Interviewer: What chemical problem does this site pose?

Designer: It asks for two kinds of chemistry side by side. The target is ferrous iron transport protein A from bacteria, a small protein linked to iron uptake. Its site mixes greasy side chains, such as Leu32, Leu36, Met39, Ile68 and Val73, with positively charged ones, such as Arg35, Arg51, Arg66 and Lys76. It also offers a strand whose backbone can pair with a binder strand. A binder has to cover the grease without leaving polar groups unsatisfied.

Interviewer: And how solid is the evidence?

Designer: Every structure and outcome here is computed by a prediction model; none has been tested in the laboratory.

Interviewer: Then here are the two chains, numbered from the first residue of each.

Target, ferrous iron transport protein A: MKMQNEKCQIPLTMVGEGERVKLCGVNAGRCLQCRLASMGLVAGAEIQVVRNSFRGPFVVKVGNCRLILGRGVTHKIMVE

Starting binder, an 89-residue minibinder: SRLERNVEILKKKGVKVDVSYDEEDKVFFFNITFEGKKMSLILDEKDMKEVFKELGIEVKNGEVSLELVKKYPIKILGVHFEPIEILAQ

Backbone model:
Amino acid sequence: MKMQNEKCQIPLTMVGEGERVKLCGVNAGRCLQCRLASMGLVAGAEIQVVRNSFRGPFVVKVGNCRLILGRGVTHKIMVE
Amino acid sequence: SRLERNVEILKKKGVKVDVSYDEEDKVFFFNITFEGKKMSLILDEKDMKEVFKELGIEVKNGEVSLELVKKYPIKILGVHFEPIEILAQ
Repeated sequence: MKMQNEKCQIPLTMVGEGERVKLCGVNAGRCLQCRLASMGLVAGAEIQVVRNSFRGPFVVKVGNCRLILGRGVTHKIMVE
Repeated sequence: SRLERNVEILKKKGVKVDVSYDEEDKVFFFNITFEGKKMSLILDEKDMKEVFKELGIEVKNGEVSLELVKKYPIKILGVHFEPIEILAQ
């Protein structure tokens, strides 16, 4: 029997409150990628999900910064 | 547009709002500053109404309501915003 040890990548939208994940990549155009990078959202960055209420804002912490992301944006952010 | 009207109301209350739009991904970038405190938001149009409600800025029938929505206090965002009184009435 063979077990596969591959990294699981999920959209940030699926991460629960209080969890910490690492950013793998951003599936977006250059402008959005650059804006996110300027806020510290680069590959390998640790993201802590501060708030993920089902219908409310998605709030994350990256370094010393907190930012509010629309759920359409969190779908573009892949994490592990 | 409604966004422009809402931004003008916030500016009148001393809230600095810097907005830009990315056509490729169809998202808005908001940088909000009030008395030296900063908040950054990245939203598409579908999310704007709900998020502004959480910030204590309620939109009703295309008008801005500045009542504070207590369910999601602004303090948990790491930025303190005082309640903003209604200007659109």

Interviewer: The first mutant makes two replacements in the binder, serine 20 to glycine and serine 40 to asparagine. What do the serines do?

Designer: Ser20, on the binder's first strand, hydrogen-bonds to the target's Arg35. Ser40, on the third strand, pairs backbone to backbone with the target's Ile68. The mutant is predicted to bind about as well as the starting design, which stays the working design. Gly20 loses its contact, while Asn40 keeps the backbone pairing and adds a touch on the target's Met39. That pairing doesn't depend on the side chain, which may be why position 40 tolerates the change.

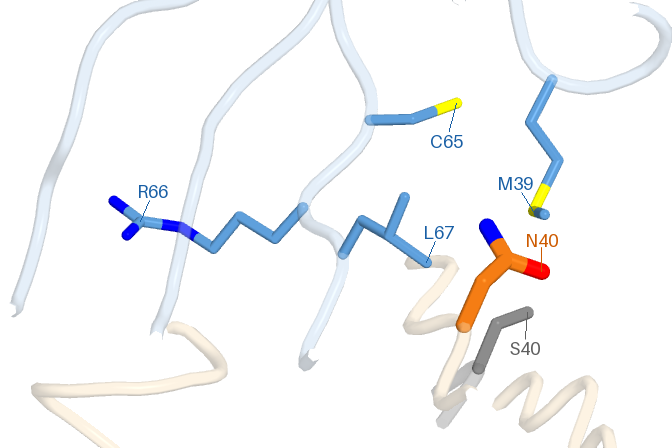
Serine 40 to asparagine, with the old side chain in gray, the new one in orange and the target's Met39, Cys65, Arg66 and Leu67 in blue. The close-ups each come from a single predicted structure, whose polar contacts are dashed; the description keeps to bonds found in a majority of the models.

Interviewer: Next, methionine 39 to isoleucine with isoleucine 42 to leucine, both on the third strand.

Designer: Met39 sits against the target's Ile68. Ile42 reaches a greasy group, Leu32, Leu36, Met39, Leu69 and Val73 of the target, and its backbone pairs with Ile68 and Gly70. Predicted affinity hardly moves, so the working design is unchanged. Ile39 still meets Ile68, and Leu42 keeps everything but Leu32. These are swaps of one greasy side chain for another, so a small effect seems reasonable.

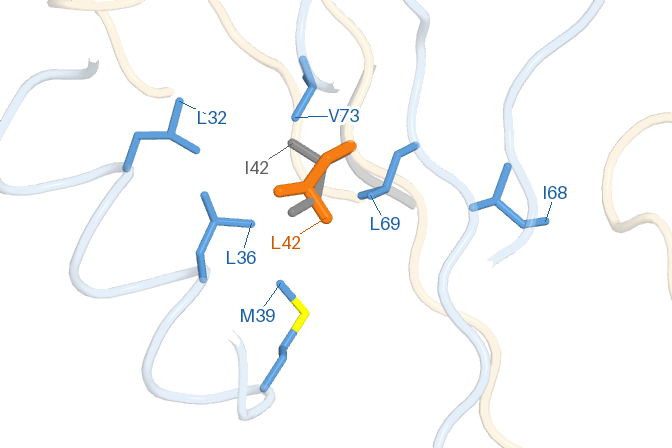
Isoleucine 42 to leucine, beside the target's Leu32, Leu36, Met39, Ile68, Leu69 and Val73.

Interviewer: Now phenylalanine 29 to aspartate, together with methionine 39 to arginine.

Designer: Phe29, on the second strand, lies against the target's Leu32 and Arg35, and Met39 again covers Ile68. This mutant is predicted to bind better and becomes the working design. Asp29 forms a salt bridge with the target's Arg35, a natural match of opposite charges. Arg39 lies along the target's Arg66 despite their like charge. The binder also shifts, and its Asn31 and Ser40 now hydrogen-bond to Arg35, while Asp25 gives up a salt bridge with Lys76. The two replacements came together, so neither can claim the gain.

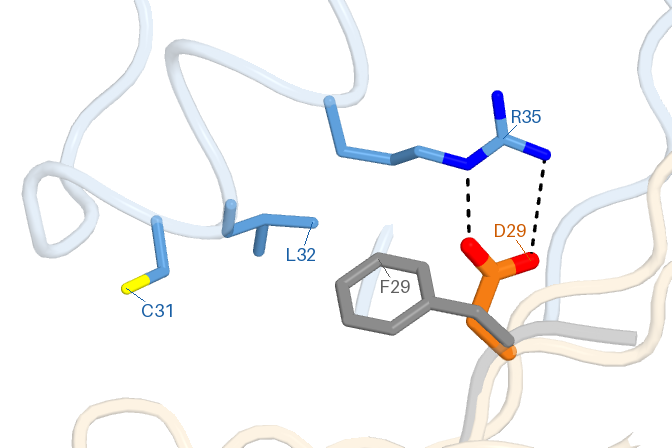
Phenylalanine 29 to aspartate, near the target's Cys31, Leu32 and Arg35.

Interviewer: On that new working design, aspartate 25 to phenylalanine and serine 40 to tyrosine.

Designer: Asp25 sits in a loop, touching the target's Ala28 and Leu32 and hydrogen-bonding to the backbone of Gly29. Ser40 hydrogen-bonds to Arg35, touches Met39 and keeps its backbone pairing with Ile68. The mutant is predicted to bind far worse, and the working design stands. The model can't place this binder reliably, so there are no new contacts to read. One likely factor is that phenylalanine can't replace aspartate's hydrogen bond, though Tyr40 may share the blame.

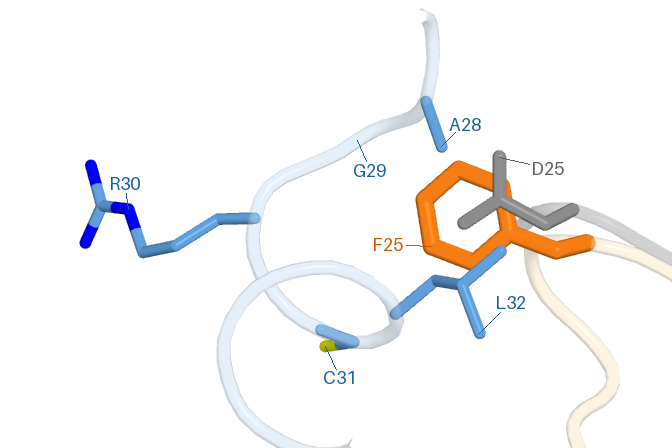
Aspartate 25 to phenylalanine, near the target's Ala28, Gly29, Arg30, Cys31 and Leu32.

Interviewer: What about serine 40 to leucine with isoleucine 42 to valine?

Designer: Ser40 has the contacts just described. Ile42 now covers the target's Leu32, Leu69 and Val73, with its backbone paired to Ile68 and Gly70. The prediction is a near tie, and the working design is kept. Leu40 rests on Arg35 and Met39, and Val42 still covers Leu69 and Val73. Both keep their backbone pairing. Asn31 loses its hydrogen bond to Arg35, but the binder's Asp22 gains a salt bridge with that same arginine, which may balance the loss.

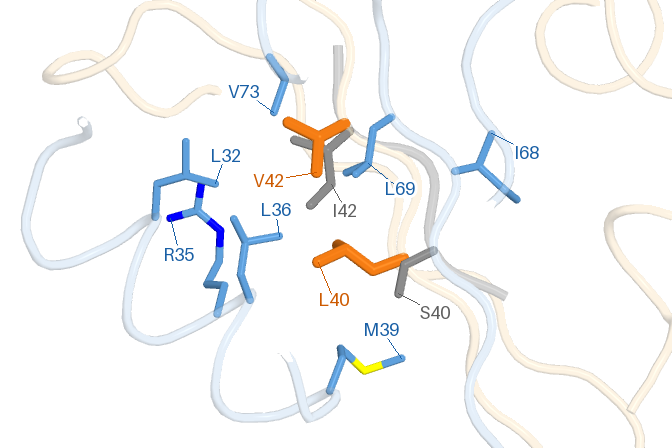
Serine 40 to leucine and isoleucine 42 to valine, with the target's Leu32, Arg35, Leu36, Met39, Ile68, Leu69 and Val73.

Interviewer: Then valine 27 to methionine and aspartate 44 to threonine.

Designer: Val27, on the second strand, meets the target's Leu32. Asp44, at the third strand, touches Gly72. Affinity is expected to be greatly reduced, so this mutant is dropped. No trustworthy docked arrangement comes out, and the contacts can't explain why. Methionine is longer than valine and might crowd the spot, but the pair isn't separated here.

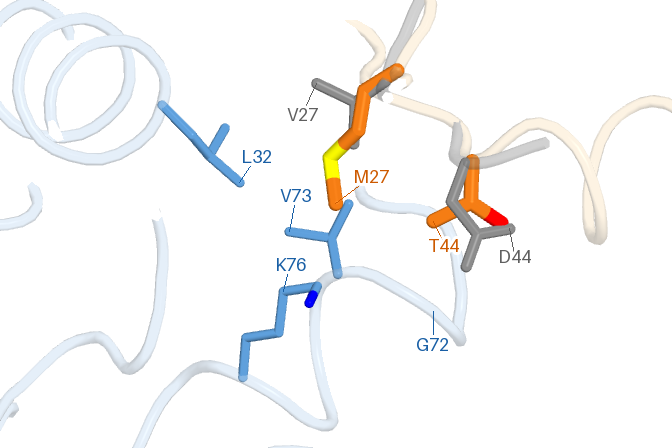
Valine 27 to methionine and aspartate 44 to threonine, with the target's Leu32, Gly72, Val73 and Lys76.

Interviewer: Two neighbors in the loop follow: glutamate 24 to threonine and aspartate 25 to asparagine.

Designer: Glu24 touches the target's Gly29 and hydrogen-bonds to the backbone of Arg30. Asp25 holds its place by Ala28, Gly29 and Leu32. This mutant is predicted to bind far worse, leaving the working design as it was. The interface is again unresolved. Both replacements remove a negative charge near the target's positive Arg30 and Lys76, which may matter, but the two effects can't be told apart.

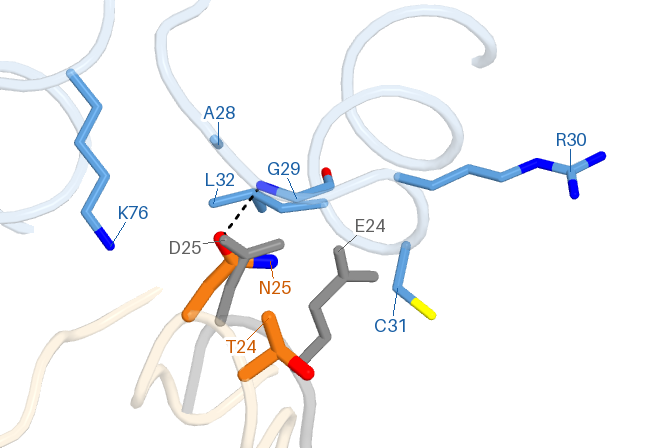
Glutamate 24 to threonine and aspartate 25 to asparagine, near the target's Ala28, Gly29, Arg30, Cys31, Leu32 and Lys76.

Interviewer: Suppose the charge stays: aspartate 25 to glutamate, with aspartate 44 to serine.

Designer: The old contacts are the same, Asp25 on Ala28, Gly29 and Leu32, and Asp44 on Gly72. Even so, a large loss of affinity is expected, and the working design doesn't change. The model finds no dependable placement. Glutamate keeps the charge but is longer, so size may count at position 25 as well as charge. Ser44 could also contribute.

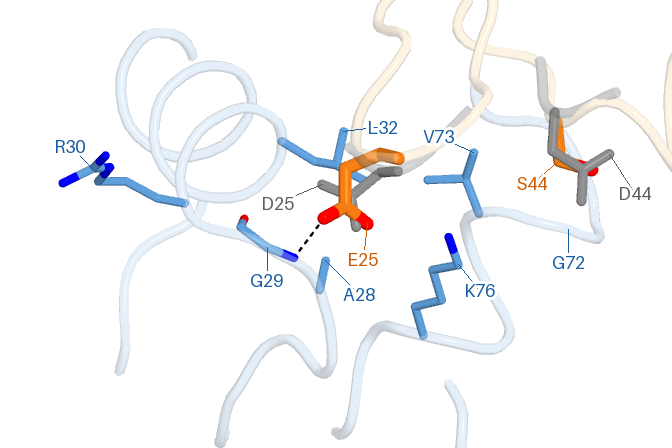
Aspartate 25 to glutamate and aspartate 44 to serine, with the target's Ala28, Gly29, Arg30, Leu32, Gly72, Val73 and Lys76.

Interviewer: Moving to the far end of the chain, phenylalanine 81 to tyrosine and glutamine 89 to isoleucine.

Designer: Phe81, on the fourth helix, covers the target's Pro57 and Ile68. Gln89, in the tail, only grazes Arg66. The mutant is predicted to bind about equally well, so it isn't carried forward. Tyr81 keeps Ile68 but leaves Pro57, and Ile89 touches nothing. Tyrosine is still a large aromatic, which may be why so little changes.

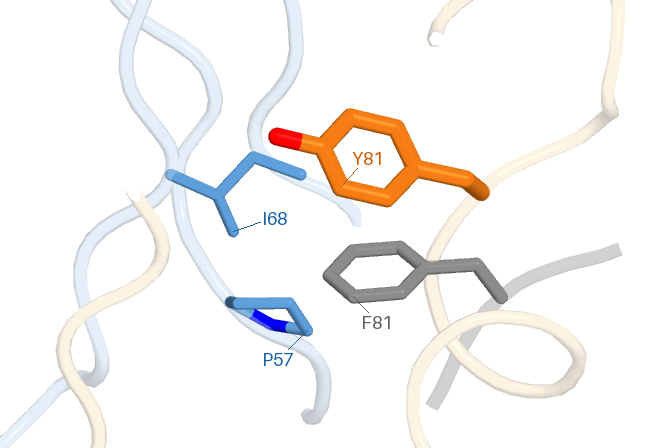
Phenylalanine 81 to tyrosine, beside the target's Pro57 and Ile68.

Interviewer: Now aspartate 29 to phenylalanine, which restores the starting residue, along with aspartate 44 to serine.

Designer: Asp29 holds its salt bridge with the target's Arg35, and Asp44 touches Gly72. This mutant is predicted to bind much better and becomes the working design. Phe29 covers Leu32 as well as Arg35, and Ser44 stays on Gly72. Asn31 and Ser40 lose their hydrogen bonds to Arg35. A plausible reading is that greasy cover over Leu32 is worth more than the salt bridge, but Ser44 arrives at the same time. Arg39 remains in place.

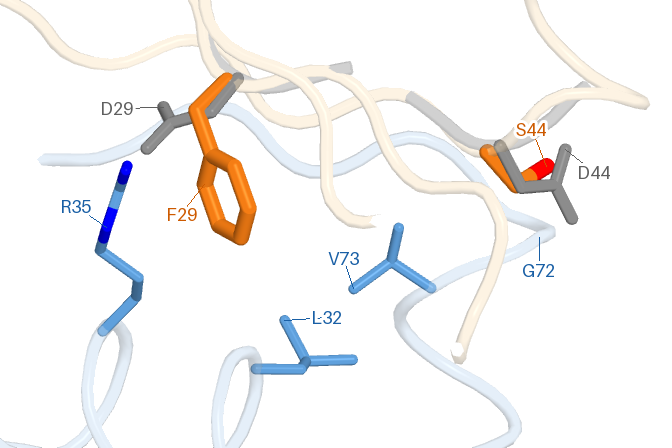
Aspartate 29 to phenylalanine and aspartate 44 to serine, near the target's Leu32, Arg35, Gly72 and Val73.

Interviewer: Next, tyrosine 21 to valine and leucine 87 to alanine.

Designer: Neither old residue, Tyr21 on the first strand nor Leu87 on the fourth helix, has a lasting contact with the target. Yet the mutant is predicted to bind far better, and it takes over as the working design. Ala87 now sits against the target's Ile68, while Val21 just brushes Arg35. Phe29 extends its reach to Leu36 and Met39. The smaller alanine may let the helix sit closer, though the pair shares the credit.

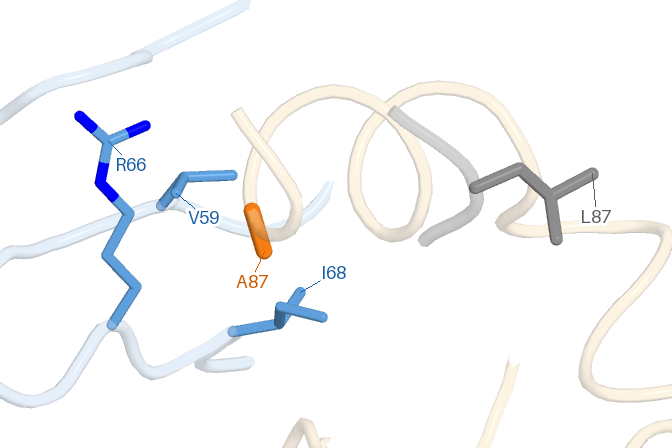
Leucine 87 to alanine, with the old binder laid onto the new pose and the target's Val59, Arg66 and Ile68 drawn.

Interviewer: On this version, aspartate 25 to glycine and serine 44 to alanine.

Designer: Asp25 still touches Ala28 and Leu32 and hydrogen-bonds to the backbone of Gly29, and Ser44 meets Gly72. The mutant is predicted to bind far worse, and the working design holds. Gly25 makes no lasting contact, Ala44 keeps Gly72, and the whole binder shifts. Without a side chain, glycine can't make aspartate's hydrogen bond, which probably contributes.

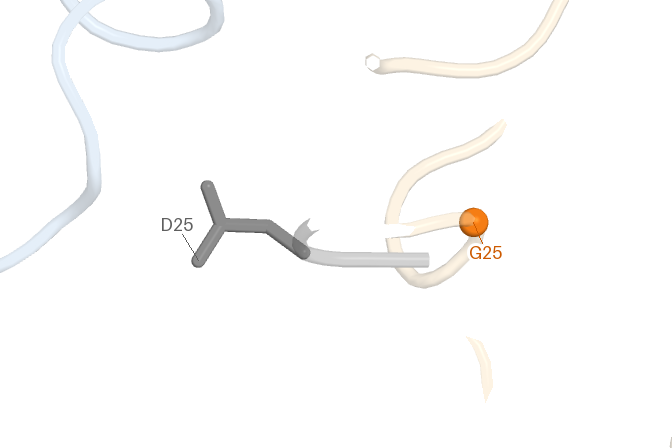
Aspartate 25 to glycine, with the old binder laid onto the new pose and no target residue close enough to be drawn.

Interviewer: Then phenylalanine 29 to tyrosine and isoleucine 42 to glutamate.

Designer: Phe29 spans the target's Leu32, Arg35, Leu36 and Met39. Ile42 covers Met39, Leu69 and Val73 and pairs with the backbone of Ile68 and Gly70. A steep drop in affinity is expected, so the working design stays. The predicted pose can't be trusted. A charged glutamate among greasy residues is a likely problem; the part played by Tyr29 is unknown.

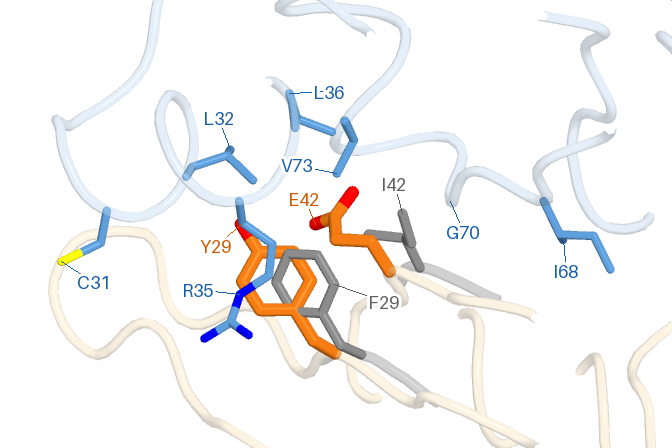
Phenylalanine 29 to tyrosine and isoleucine 42 to glutamate, with the target's Cys31, Leu32, Arg35, Leu36, Ile68, Gly70 and Val73.

Interviewer: And glutamate 24 to aspartate with valine 27 to alanine?

Designer: Glu24 brushes the target's Gly29, Arg30 and Cys31, while Val27 covers Leu32. This one is predicted to bind much worse and is set aside. Asp24 grazes only Cys31, yet Ala27 still meets Leu32, and the binder's Ile86 loses Val59. Those changes look too modest to explain so large a drop.

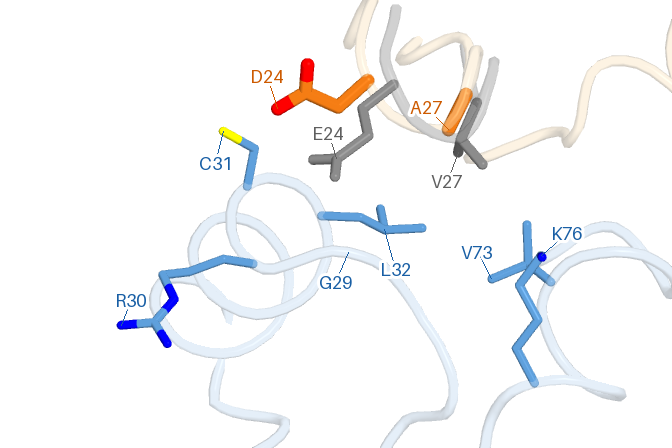
Glutamate 24 to aspartate and valine 27 to alanine, near the target's Gly29, Arg30, Cys31, Leu32, Val73 and Lys76.

Interviewer: Valine 27 to isoleucine, then, with isoleucine 86 to glycine.

Designer: Val27 meets Leu32. Ile86, on the fourth helix, covers the target's Arg51 and Val59, and its backbone hydrogen-bonds to Arg66. The mutant is predicted to bind worse, so the working design remains. Ile27 actually gains Val73 and Lys76, but Gly86 touches nothing, and the neighboring Pro83, Ile84 and Ala87 lose their contacts too. Losing the greasy side chain at 86 is the likelier cause.

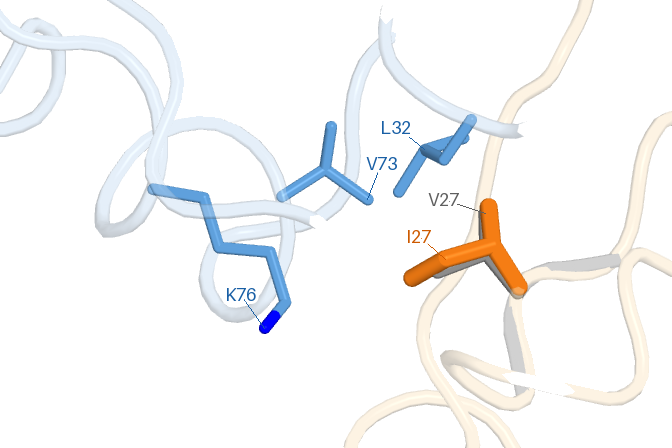
Valine 27 to isoleucine, beside the target's Leu32, Val73 and Lys76.

Interviewer: What of valine 21 to isoleucine and proline 83 to alanine?

Designer: Val21 grazes the target's Arg35, and Pro83, on the fourth helix, sits on Pro57. Predicted binding is roughly level, and the working design is retained. Ile21 still grazes Arg35, and Ala83 makes only light contact with Pro57, Val59 and Ile68. Glu82 loses its salt bridge with Arg51, apparently at little cost.

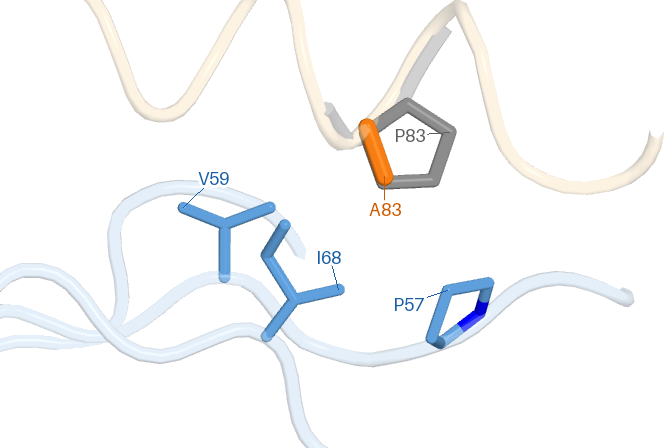
Proline 83 to alanine, near the target's Pro57, Val59 and Ile68.

Interviewer: Staying on that helix, isoleucine 86 to phenylalanine and alanine 87 to glutamine.

Designer: Ile86 covers Arg51 and Val59, with its backbone bonded to Arg66, and Ala87 sits on Ile68. The pair is expected to reduce affinity, and the working design is kept. Neither new side chain holds a contact. Glu85 picks up salt bridges with the target's Arg51 and Arg66, but they don't make up the loss. Both newcomers are larger than the residues they replace, so crowding is a fair guess.

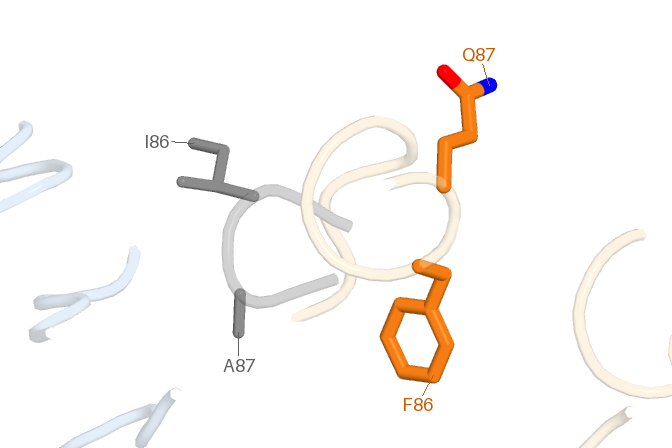
Isoleucine 86 to phenylalanine and alanine 87 to glutamine, with the old binder laid onto the new pose and no target residue close enough to be drawn.

Interviewer: And phenylalanine 29 to valine with isoleucine 84 to lysine?

Designer: Phe29 covers Leu32, Arg35, Leu36 and Met39 of the target, and Ile84 sits on Ile68. This mutant is predicted to bind worse, so nothing carries forward. Val29 reaches only Arg35, and Lys84 touches nothing. A smaller side chain and a charged one probably cover this greasy surface less well, but their shares can't be separated.

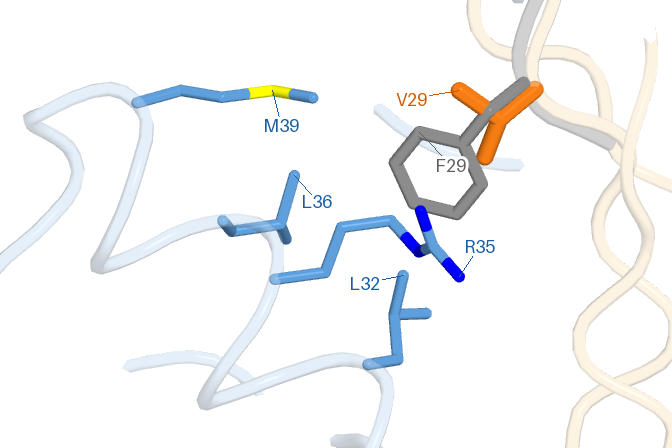
Phenylalanine 29 to valine, with the target's Leu32, Arg35, Leu36 and Met39.

Interviewer: That was the last mutant. Which design comes out on top?

Designer: The one that gained Val21 and Ala87. It is predicted to bind far better than the starting design, and differs from it by Val21, Arg39, Ser44 and Ala87; Phe29 is back to the original residue.

Final binder: SRLERNVEILKKKGVKVDVSVDEEDKVFFFNITFEGKKRSLILSEKDMKEVFKELGIEVKNGEVSLELVKKYPIKILGVHFEPIEIAAQ

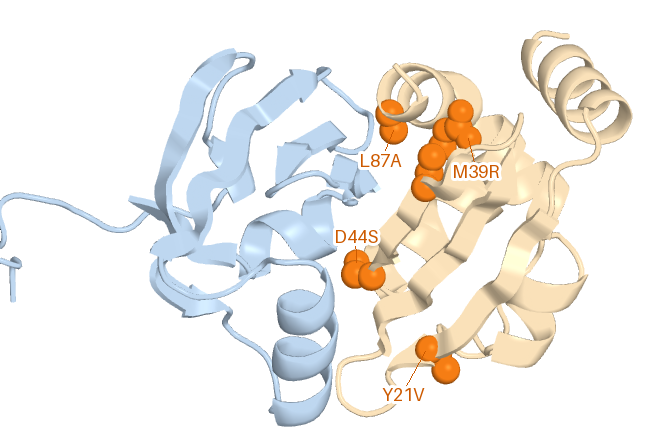
The whole final complex, with the target in pale blue, the binder in pale orange and the side chains that differ from the start as orange spheres.

Interviewer: So what does this target want from a binder?

Designer: The predictions favor an aspartate at position 25, reaching the backbone of the target's Gly29. Phenylalanine, asparagine, glutamate and glycine all come out far worse there, though always with a second replacement. They also favor phenylalanine at 29, broad enough to cover Leu32, Leu36 and Met39; aspartate and valine look weaker, and tyrosine is untested alone.

On the third strand, position 42 should be greasy: isoleucine, leucine and valine look interchangeable, while glutamate appears in a mutant that fails badly. Position 40 mainly supplies backbone pairing with Ile68, and serine, asparagine or leucine will do. Arg39 and Ser44 belong to the best design, but neither is proven on its own.

On the fourth helix, the predictions favor isoleucine at 84 and 86 and a small alanine at 87, against Ile68, Val59 and Arg51. Valine seems the safest choice at 27, although no replacement there was tried alone.

What to avoid is charge placed against the greasy patch, bulk on the helix face at 86 and 87, and any casual change to Asp25. Extra salt bridges to the target's arginines don't reliably make up for lost greasy contact.